# Fitting a helical minibinder to Clostridium NrdH-redoxin

A protein surface that mixes nonpolar and charged groups poses a double problem: a binder must cover the hydrocarbon closely without leaving the charges stranded. The target here, NrdH-redoxin from Clostridium, offered such a surface, with proline, tryptophan and valine beside lysines and a serine on a helix and its neighboring loops.

Target sequence: MVKVYSTPTCPWCVKAKSYLKSQNIEFEDLNVQEDLKAREEMLNLSKQSGVPVINVDGNIVVGFDKPAIDNLLLNK

Starting binder, a 69-residue minibinder: PSERERAFARLDRIADYILDRGAESSEAAMRFFKLFARVLDNDLSDAEFRRTVREMLRAAREVRAELNQ

Predicted structure:
Amino acid sequence: MVKVYSTPTCPWCVKAKSYLKSQNIEFEDLNVQEDLKAREEMLNLSKQSGVPVINVDGNIVVGFDKPAIDNLLLNK
Amino acid sequence: PSERERAFARLDRIADYILDRGAESSEAAMRFFKLFARVLDNDLSDAEFRRTVREMLRAAREVRAELNQ
Repeated sequence: MVKVYSTPTCPWCVKAKSYLKSQNIEFEDLNVQEDLKAREEMLNLSKQSGVPVINVDGNIVVGFDKPAIDNLLLNK
Repeated sequence: PSERERAFARLDRIADYILDRGAESSEAAMRFFKLFARVLDNDLSDAEFRRTVREMLRAAREVRAELNQ
């Protein structure tokens, strides 16, 4: 299960989601501007407040770190 | 690839251009990314999708023009 903690117009968030979509990876888009539970989850998981944060089956990637994401997706 | 897939790939390359140039905070760039978020939500009709892509391409040309000044 892939979750993306994002804001709708954040450019790097848009890029991260665009990439996942191009790889046919399903993900849940959690809007941390409007969903306070999602924001608390992001802060607890990543220990910082910046977006995007990408959770790949419990593995936390801060920012759009493509090599890290690719490594985690190959293990699925 | 489908028409939407080809358009998506083009838009993604434009996003890379804007981000590589550090231009993402300009008004035109912000409009581009706001519209891209609409495309990613995947709730647009074919007509809305084509209109949105046209608006995004217009915004991208504005970013390019700003960078060439």

The structures and outcomes below are model-based predictions, and none has been tested experimentally.

The binder met the target mainly through its first two helices. In each round, swaps were made in the best design so far, called the template, and the variant was compared with it. Target residues are marked as such; all others belong to the binder.

## Round 1

The starting design received p.Phe8Tyr, p.Asp12Gln, p.Ala37Met and p.Leu40Phe. Phe8 had rested on target Ser18 and Lys21, while Asp12 formed a salt bridge with target Lys15 and a hydrogen bond to target Ser18. Ala37 grazed target Pro8 and Val14. Leu40 lay against target Val14, Lys17 and Ser18, with a backbone hydrogen bond to target Lys21.

The calculation strongly disfavored this variant, and it was dropped. No reliable binding pose emerged. Removing a charge while enlarging several side chains may have spoiled the fit, but no single swap could be blamed.

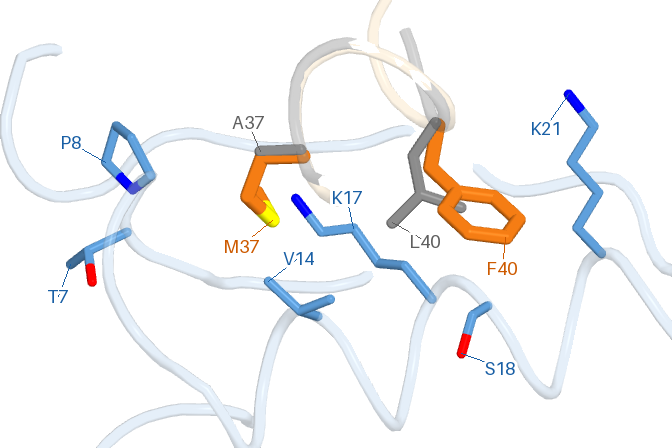
The swaps p.Leu40Phe and p.Ala37Met near target Pro8, Val14, Lys17, Ser18 and Lys21, with old side chains in gray, new ones in orange and target residues in blue. These views use one predicted model apiece and draw its polar contacts as dashes; the description keeps to bonds found in a majority of the models.

## Round 2

Next came p.Phe8Tyr, p.Asp16Ala, p.Phe33Thr and p.Lys34Leu. In the template, Phe8 touched target Ser18 and Lys21, Asp16 paired with target Lys15, Phe33 covered target Pro11 and Val14, and Lys34 leaned on target Thr9.

Binding was predicted to be severely impaired, so the starting design stayed. The variant could not be placed with confidence. Alanine cannot form an ion pair, and threonine offers far less nonpolar surface than phenylalanine; either loss could have contributed.

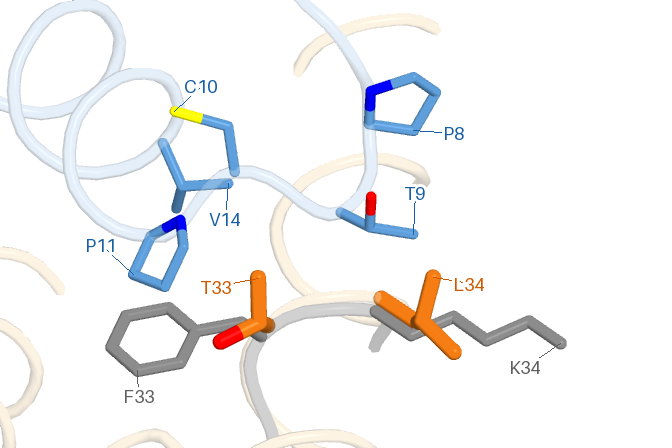
The swaps p.Phe33Thr and p.Lys34Leu beside target Thr9, Pro11 and Val14.

## Round 3

This round combined p.Ala15Leu, p.Glu24Met, p.Ala37Gly and p.Asp41Ser. Ala15 and Asp41 had no persistent target contact, Ala37 only brushed target Pro8 and Val14, and the loop residue Glu24 lay against target Pro11.

The variant came out far ahead in the prediction and became the template, with all four swaps. Leu15 reached target Val14 and Lys15, and Met24 took over the contact with target Pro11. Gly37 and Ser41 made no steady contact. Phe33 gained target Thr9, both Phe33 and Leu40 left target Val14, and Phe8 left target Ser18. Leucine plausibly filled space that alanine had left empty, and methionine may have suited the proline ring better than a carboxylate, although this round could not apportion the credit.

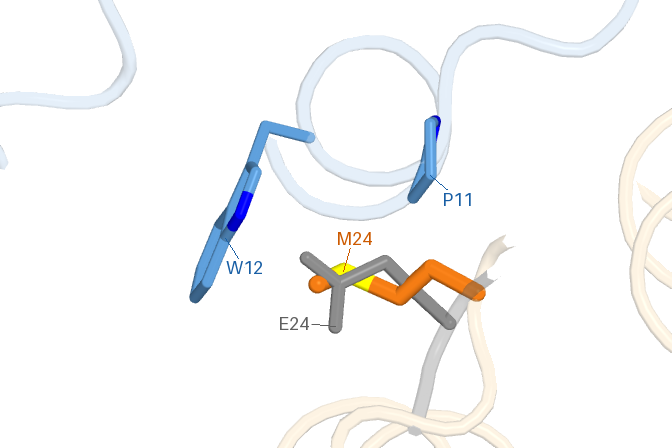
The swap p.Glu24Met beside target Pro11 and Trp12.

## Round 4

Three nonpolar residues were enlarged by p.Leu15Phe, p.Phe33Trp and p.Leu40Phe. Leu15 had contacted target Val14 and Lys15, Phe33 target Thr9 and Pro11, and Leu40 target Lys17, Ser18 and Lys21.

The set was expected to reduce affinity sharply and was discarded. With no dependable pose, the cause remained uncertain, but the larger, rigid rings may have crowded the interface.

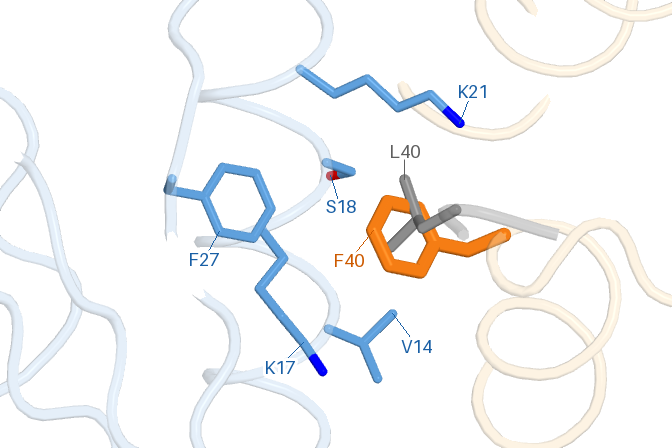
The swap p.Leu40Phe among target Val14, Lys17, Ser18, Lys21 and Phe27.

## Round 5

A single swap, p.Thr52Ile, altered a residue of the third helix that had no regular contact with the target.

Predicted binding was essentially unchanged, and the template kept its threonine. Ile52 also stayed clear of the target, so its extra hydrocarbon presumably had nothing to bury across the interface.

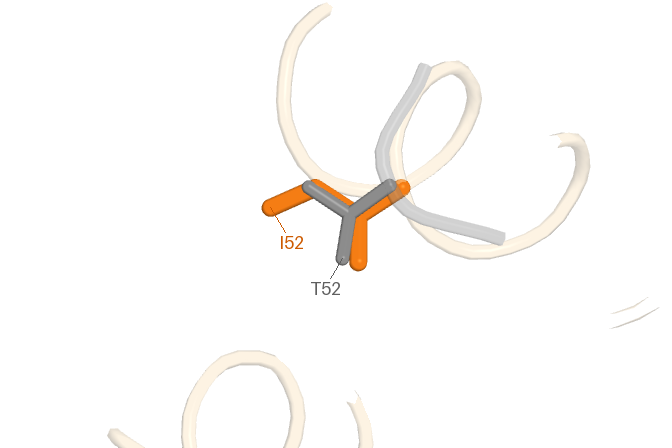
The swap p.Thr52Ile, with no target residue near enough to be drawn.

## Round 6

The swaps were p.Phe8Tyr, p.Leu19Lys, p.Phe33Leu and p.Leu40Phe. Phe8 had touched target Lys21, and Leu19 sat against target Pro11, Trp12 and Lys15. Phe33 covered target Thr9 and Pro11, and Leu40 met target Lys17, Ser18 and Lys21.

Together they were predicted to destabilize the complex greatly, and none was kept. The pose became indeterminate. One possible cause was Lys19, which would bring a positive charge to a largely nonpolar patch beside target Lys15.

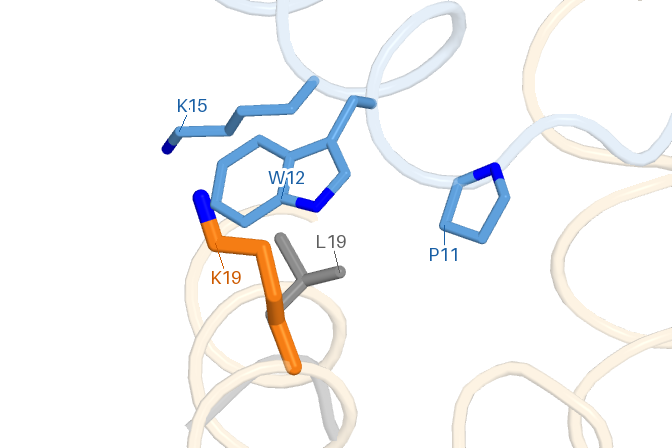
The swap p.Leu19Lys near target Pro11, Trp12 and Lys15, with the variant superimposed on the template's pose.

## Round 7

Here p.Leu19Tyr was made alone, replacing the leucine that lay against target Pro11, Trp12 and Lys15.

The variant fell far behind in the prediction, and Leu19 stayed. This swap by itself was enough to leave the binder without a credible pose. A flat ring tipped with a hydroxyl probably matched the patch less well than a branched aliphatic chain, though no structure could confirm it.

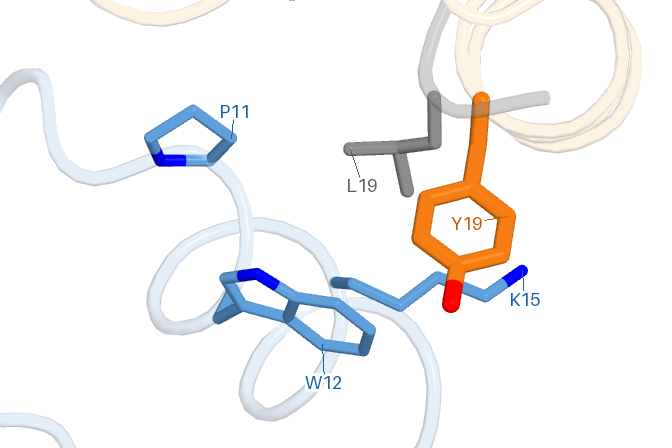
The swap p.Leu19Tyr with target Pro11, Trp12 and Lys15.

## Round 8

The swaps p.Pro1Ser, p.Ala23Gly and p.Arg64Tyr fell at the amino terminus, in a loop and in the third helix. None of the old residues had steadily touched the target.

The calculation favored the combination, and all three passed into the template. The new residues made no steady contacts either, so the interface offered no explanation. An effect on the binder's own conformation was conceivable.

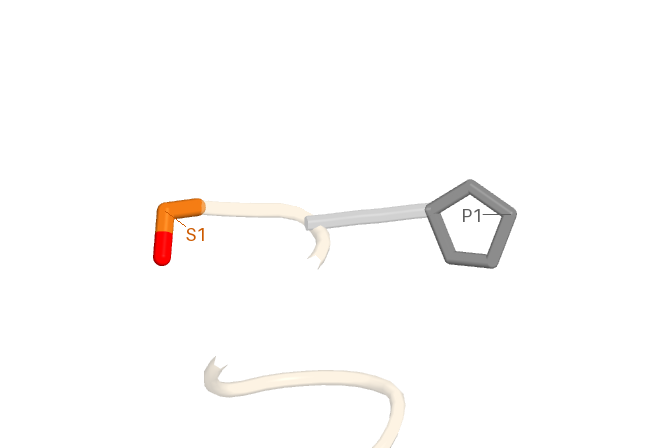
The swap p.Pro1Ser, with the earlier binder superimposed on the variant's pose and no target residue within drawing range.

## Round 9

The template then received p.Asp12Ser, p.Leu19Phe, p.Phe33Leu and p.Phe36Met. Asp12 had bonded to target Lys15 and Ser18, and Leu19 touched target Pro11, Trp12 and Lys15. Phe33 lay on target Thr9 and Pro11, and Phe36 on target Val14 and Ser18.

A large reduction in affinity was expected, and the variant was set aside. Ser12 lost the polar contacts, whereas Phe19 kept the leucine's partners. Leu33 touched target Pro11 and Val14, and Met36 held only target Val14. Phe8 regained target Ser18, but Met30 lost its contact with target Thr9. The missing salt bridge and thinner packing from the second helix were likely contributors.

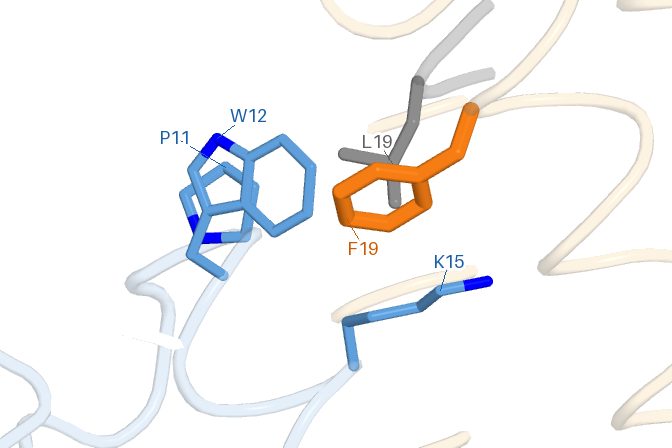
The swap p.Leu19Phe against target Pro11, Trp12 and Lys15.

## Round 10

With p.Ala47Glu, a charge was added to the third helix, where alanine had made no lasting target contact.

The variant came out about level in the prediction and was not adopted. Glu47 found no partner on the target and was probably too remote to matter.

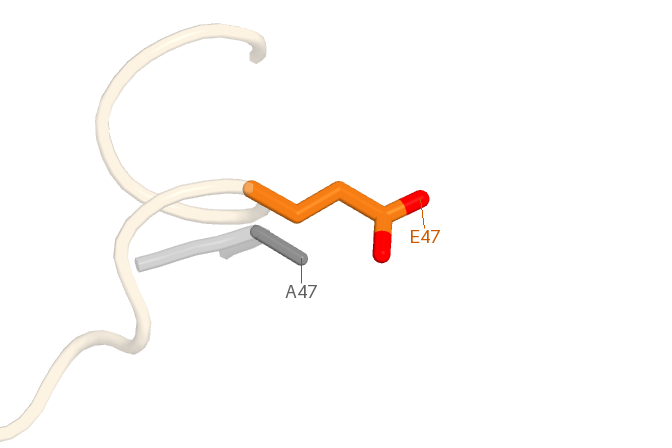
The swap p.Ala47Glu, with no target residue close enough to appear.

## Round 11

This variant carried p.Phe8Asp, p.Leu15Met and p.Phe33Ile. Phe8 had leaned on target Lys21, Leu15 on target Val14 and Lys15, and Phe33 on target Thr9 and Pro11.

The swaps were predicted to impair binding, and the template stood. Asp8 formed a salt bridge with target Lys21, Met15 touched target Pro11 and Lys15 but not Val14, and Ile33 kept the phenylalanine's partners. Leu19 lost target Pro11, and Leu40 traded target Lys21 for Val14. The new ion pair apparently did not make up for the altered packing; exposed salt bridges often yield little, because water already solvates both charges.

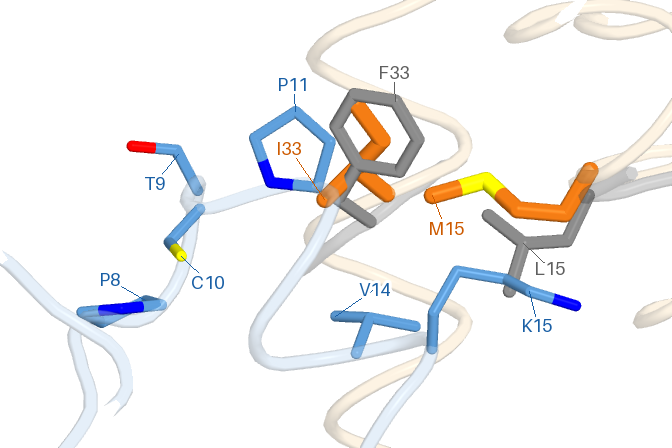
The swaps p.Phe33Ile and p.Leu15Met near target Thr9, Pro11, Val14 and Lys15.

## Round 12

The lone swap p.Leu15Ala restored the starting residue at a position where leucine contacted target Val14 and Lys15.

The complex was predicted to be greatly destabilized, so Leu15 was retained. Ala15 only grazed target Lys15. Met30 and Phe33 left target Thr9, while Lys34 moved onto it and Phe33 returned to target Val14, partly recreating the starting arrangement. This isolated the value of Leu15, which probably both buried nonpolar surface and helped set the position of the second helix on the target.

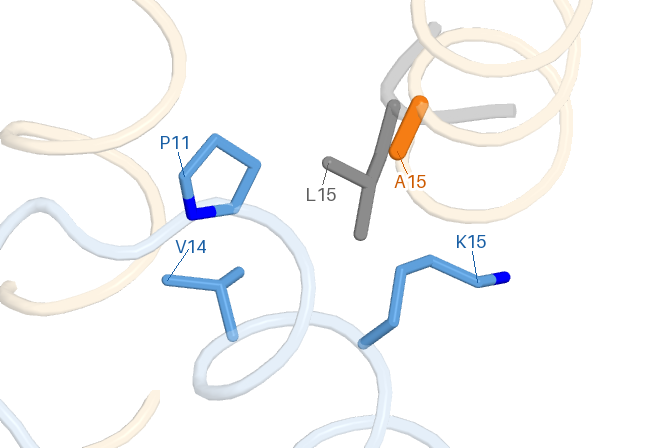
The swap p.Leu15Ala near target Pro11, Val14 and Lys15.

## Round 13

Four packing residues changed through p.Phe8Val, p.Leu19Phe, p.Phe33Met and p.Phe36Tyr. Phe8 had met target Lys21; Leu19, target Pro11, Trp12 and Lys15; Phe33, target Thr9 and Pro11; and Phe36, target Val14 and Ser18.

This set was heavily disfavored by the calculation and went no further. No trustworthy pose was found. The new residues were all fairly hydrophobic, which suggested that shape mattered as well as nonpolar character.

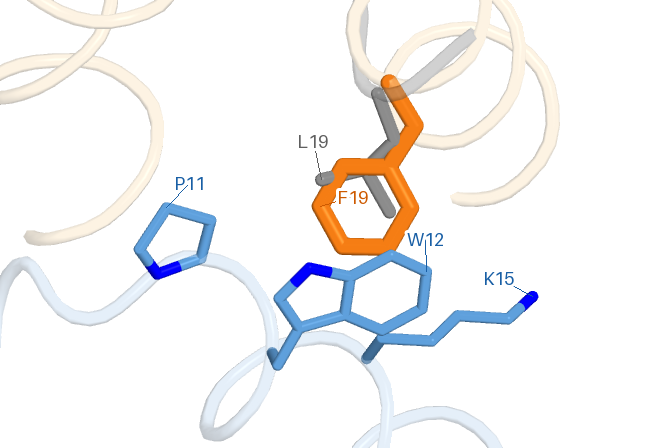
The swap p.Leu19Phe near target Pro11, Trp12 and Lys15, with the variant overlaid on the template's pose.

## Round 14

Three reversions, p.Ser1Pro, p.Leu15Ala and p.Met24Glu, were joined by p.Tyr64Glu. Leu15 had touched target Val14 and Lys15, and Met24 target Pro11; Ser1 and Tyr64 had no steady partners.

The variant finished far behind in the prediction and was abandoned. Glu24 still reached target Pro11, but Pro1, Ala15 and Glu64 made no stable contact. Met30 and Phe33 left target Thr9, Leu19 left target Pro11, and Phe33 and Leu40 settled on target Val14. Given round 12, losing Leu15 could have been sufficient, so little could be concluded about the other swaps.

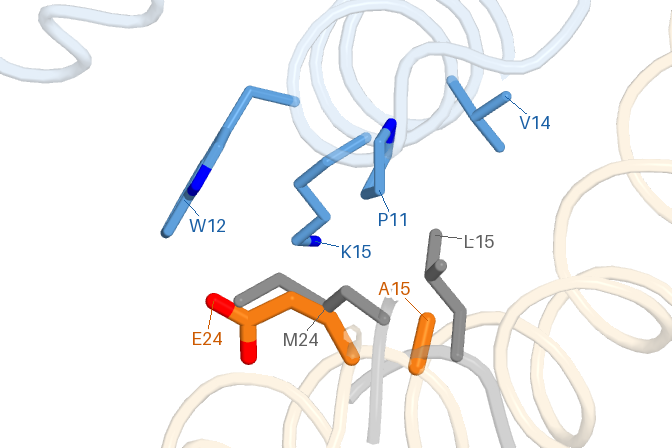
The swaps p.Leu15Ala and p.Met24Glu with target Pro11, Trp12, Val14 and Lys15.

## Round 15

In the second helix, p.Arg38Tyr replaced an arginine that had no consistent contact with the target.

The swap was expected to enhance affinity and entered the template. Tyr38 made no steady target contact itself, but Ser41, about a helical turn away, now lay against target Asp29 and hydrogen-bonded to it. The benefit therefore seemed indirect, perhaps a small adjustment that brought the serine within reach of the carboxylate.

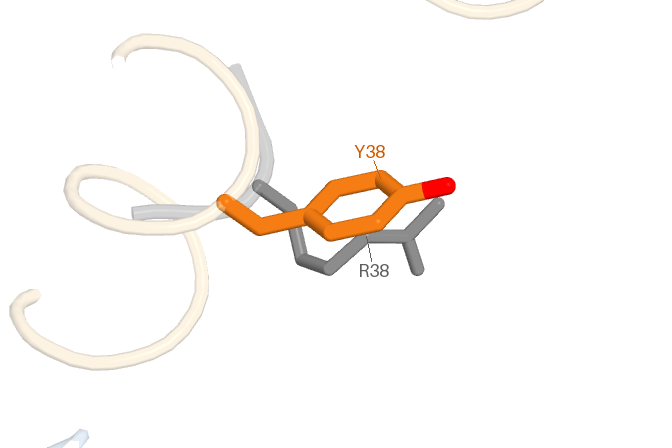
The swap p.Arg38Tyr, with no target residue sufficiently near to be shown.

## Round 16

The next variant held p.Met24Gly, p.Leu35Phe and p.Ser41Glu. Met24 had covered target Pro11, Leu35 had no steady partner, and Ser41 hydrogen-bonded to target Asp29.

It was predicted to impair binding substantially and was not carried forward. Neither Gly24 nor Phe35 held a target contact. Glu41 formed a salt bridge with target Lys17 but also pressed against target Asp29. Repulsion between the carboxylates, the lost hydrogen bond and the loss of Met24 may together have outweighed the new ion pair.

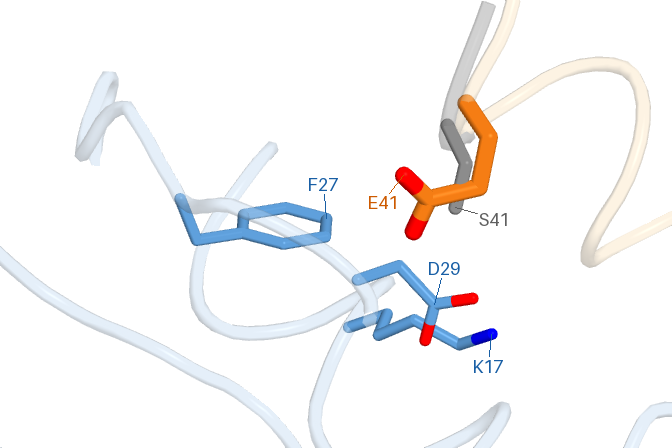
The swap p.Ser41Glu beside target Lys17, Phe27 and Asp29.

## Round 17

The swaps p.Asp16Glu, p.Leu19Tyr and p.Phe33Trp each enlarged an interface residue. Asp16 had paired with target Lys15, Leu19 now rested on target Pro11 and Trp12, and Phe33 on target Thr9 and Pro11.

The calculation disfavored them by a wide margin, leaving the template as it was. No convincing pose remained. Tyr19 had done the same alone in round 7, so Glu16 and Trp33 could not be judged separately.

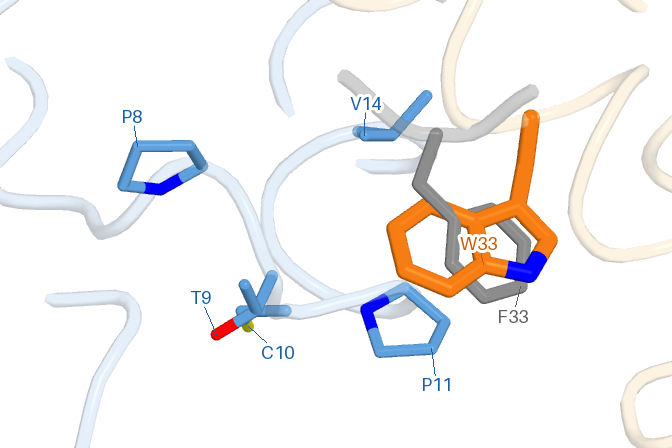
The swap p.Phe33Trp near target Pro8, Thr9, Pro11 and Val14.

## Round 18

This round brought together p.Asp16Ser, p.Leu19Phe and p.Leu40Ile. Asp16 had formed a salt bridge with target Lys15, Leu19 touched target Pro11 and Trp12, and Leu40 lay along target Lys17, Ser18 and Lys21.

Affinity was expected to fall steeply, and the swaps were rejected. Phe19 and Ile40 kept the old contacts and added target Lys15 and Phe27, respectively. Ser16, however, scarcely reached target Lys15, and the unchanged Asp12 also lost its salt bridge there. Leaving that lysine without an acidic partner plausibly cost more than the extra packing returned.

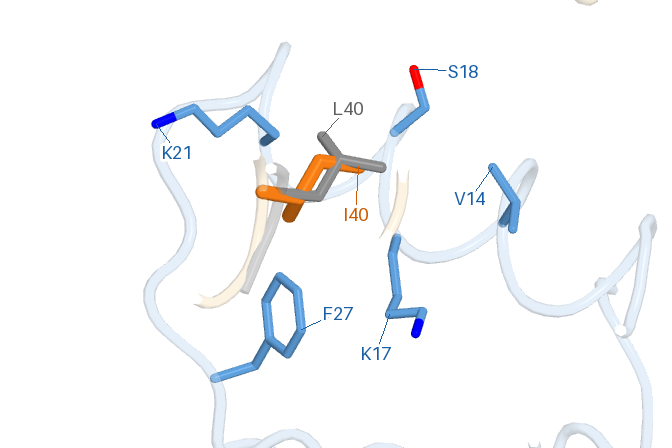
The swap p.Leu40Ile surrounded by target Val14, Lys17, Ser18, Lys21 and Phe27.

## Round 19

The template was given p.Leu15Ile, p.Asp16Gln and p.Phe36Arg. Leu15 had contacted target Val14 and Lys15, Asp16 paired with target Lys15, and Phe36 covered target Val14 and Ser18.

The swaps were predicted to destabilize the complex severely and were not kept. The binder could not be reliably positioned. Removing an acid and placing a cation over a valine, close to the target's lysines, were both plausible causes.

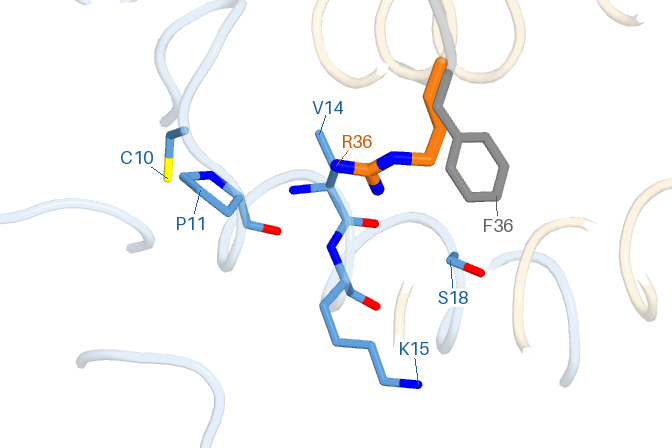
The swap p.Phe36Arg near target Pro11, Val14, Lys15 and Ser18, with the variant placed on the template's pose.

## What the site asked of a binder

The best design was the template from round 15. It came out far ahead of the starting binder in the prediction, with a confidently modelled interface, and carried p.Pro1Ser, p.Ala15Leu, p.Ala23Gly, p.Glu24Met, p.Ala37Gly, p.Arg38Tyr, p.Asp41Ser and p.Arg64Tyr.

Final binder: SSERERAFARLDRILDYILDRGGMSSEAAMRFFKLFGYVLSNDLSDAEFRRTVREMLRAAREVYAELNQ

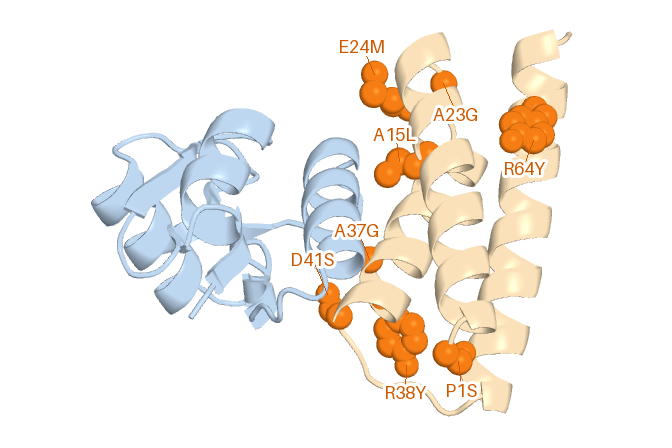
The whole final complex, with the target in pale blue, the binder in pale orange and side chains that differ from the start as orange spheres.

The predictions favored closely fitted nonpolar side chains at the center. The clearest evidence, from single swaps, supported Leu15 against target Val14 and Lys15, and Leu19 against target Pro11 and Trp12. Around them, Met24, Met30 and Phe33 covered target Thr9 and Pro11, Phe36 covered target Val14 and Ser18, and Phe8 and Leu40 lay along the stretch from target Lys17 to Lys21. These surrounding residues were never changed alone, so their individual worth was less certain.

Among polar groups, the predictions favored keeping the acids Asp12 and Asp16 beside target Lys15, and a small, neutral hydrogen-bond donor, Ser41, facing target Asp29. Tyr38 appeared to help indirectly.

They disfavored alanine at position 15 and tyrosine at 19. With less certainty, they argued against larger rings at 15, 33 and 40, cations at 19 and 36, an acid next to target Asp29, and any trade of established packing for an exposed salt bridge.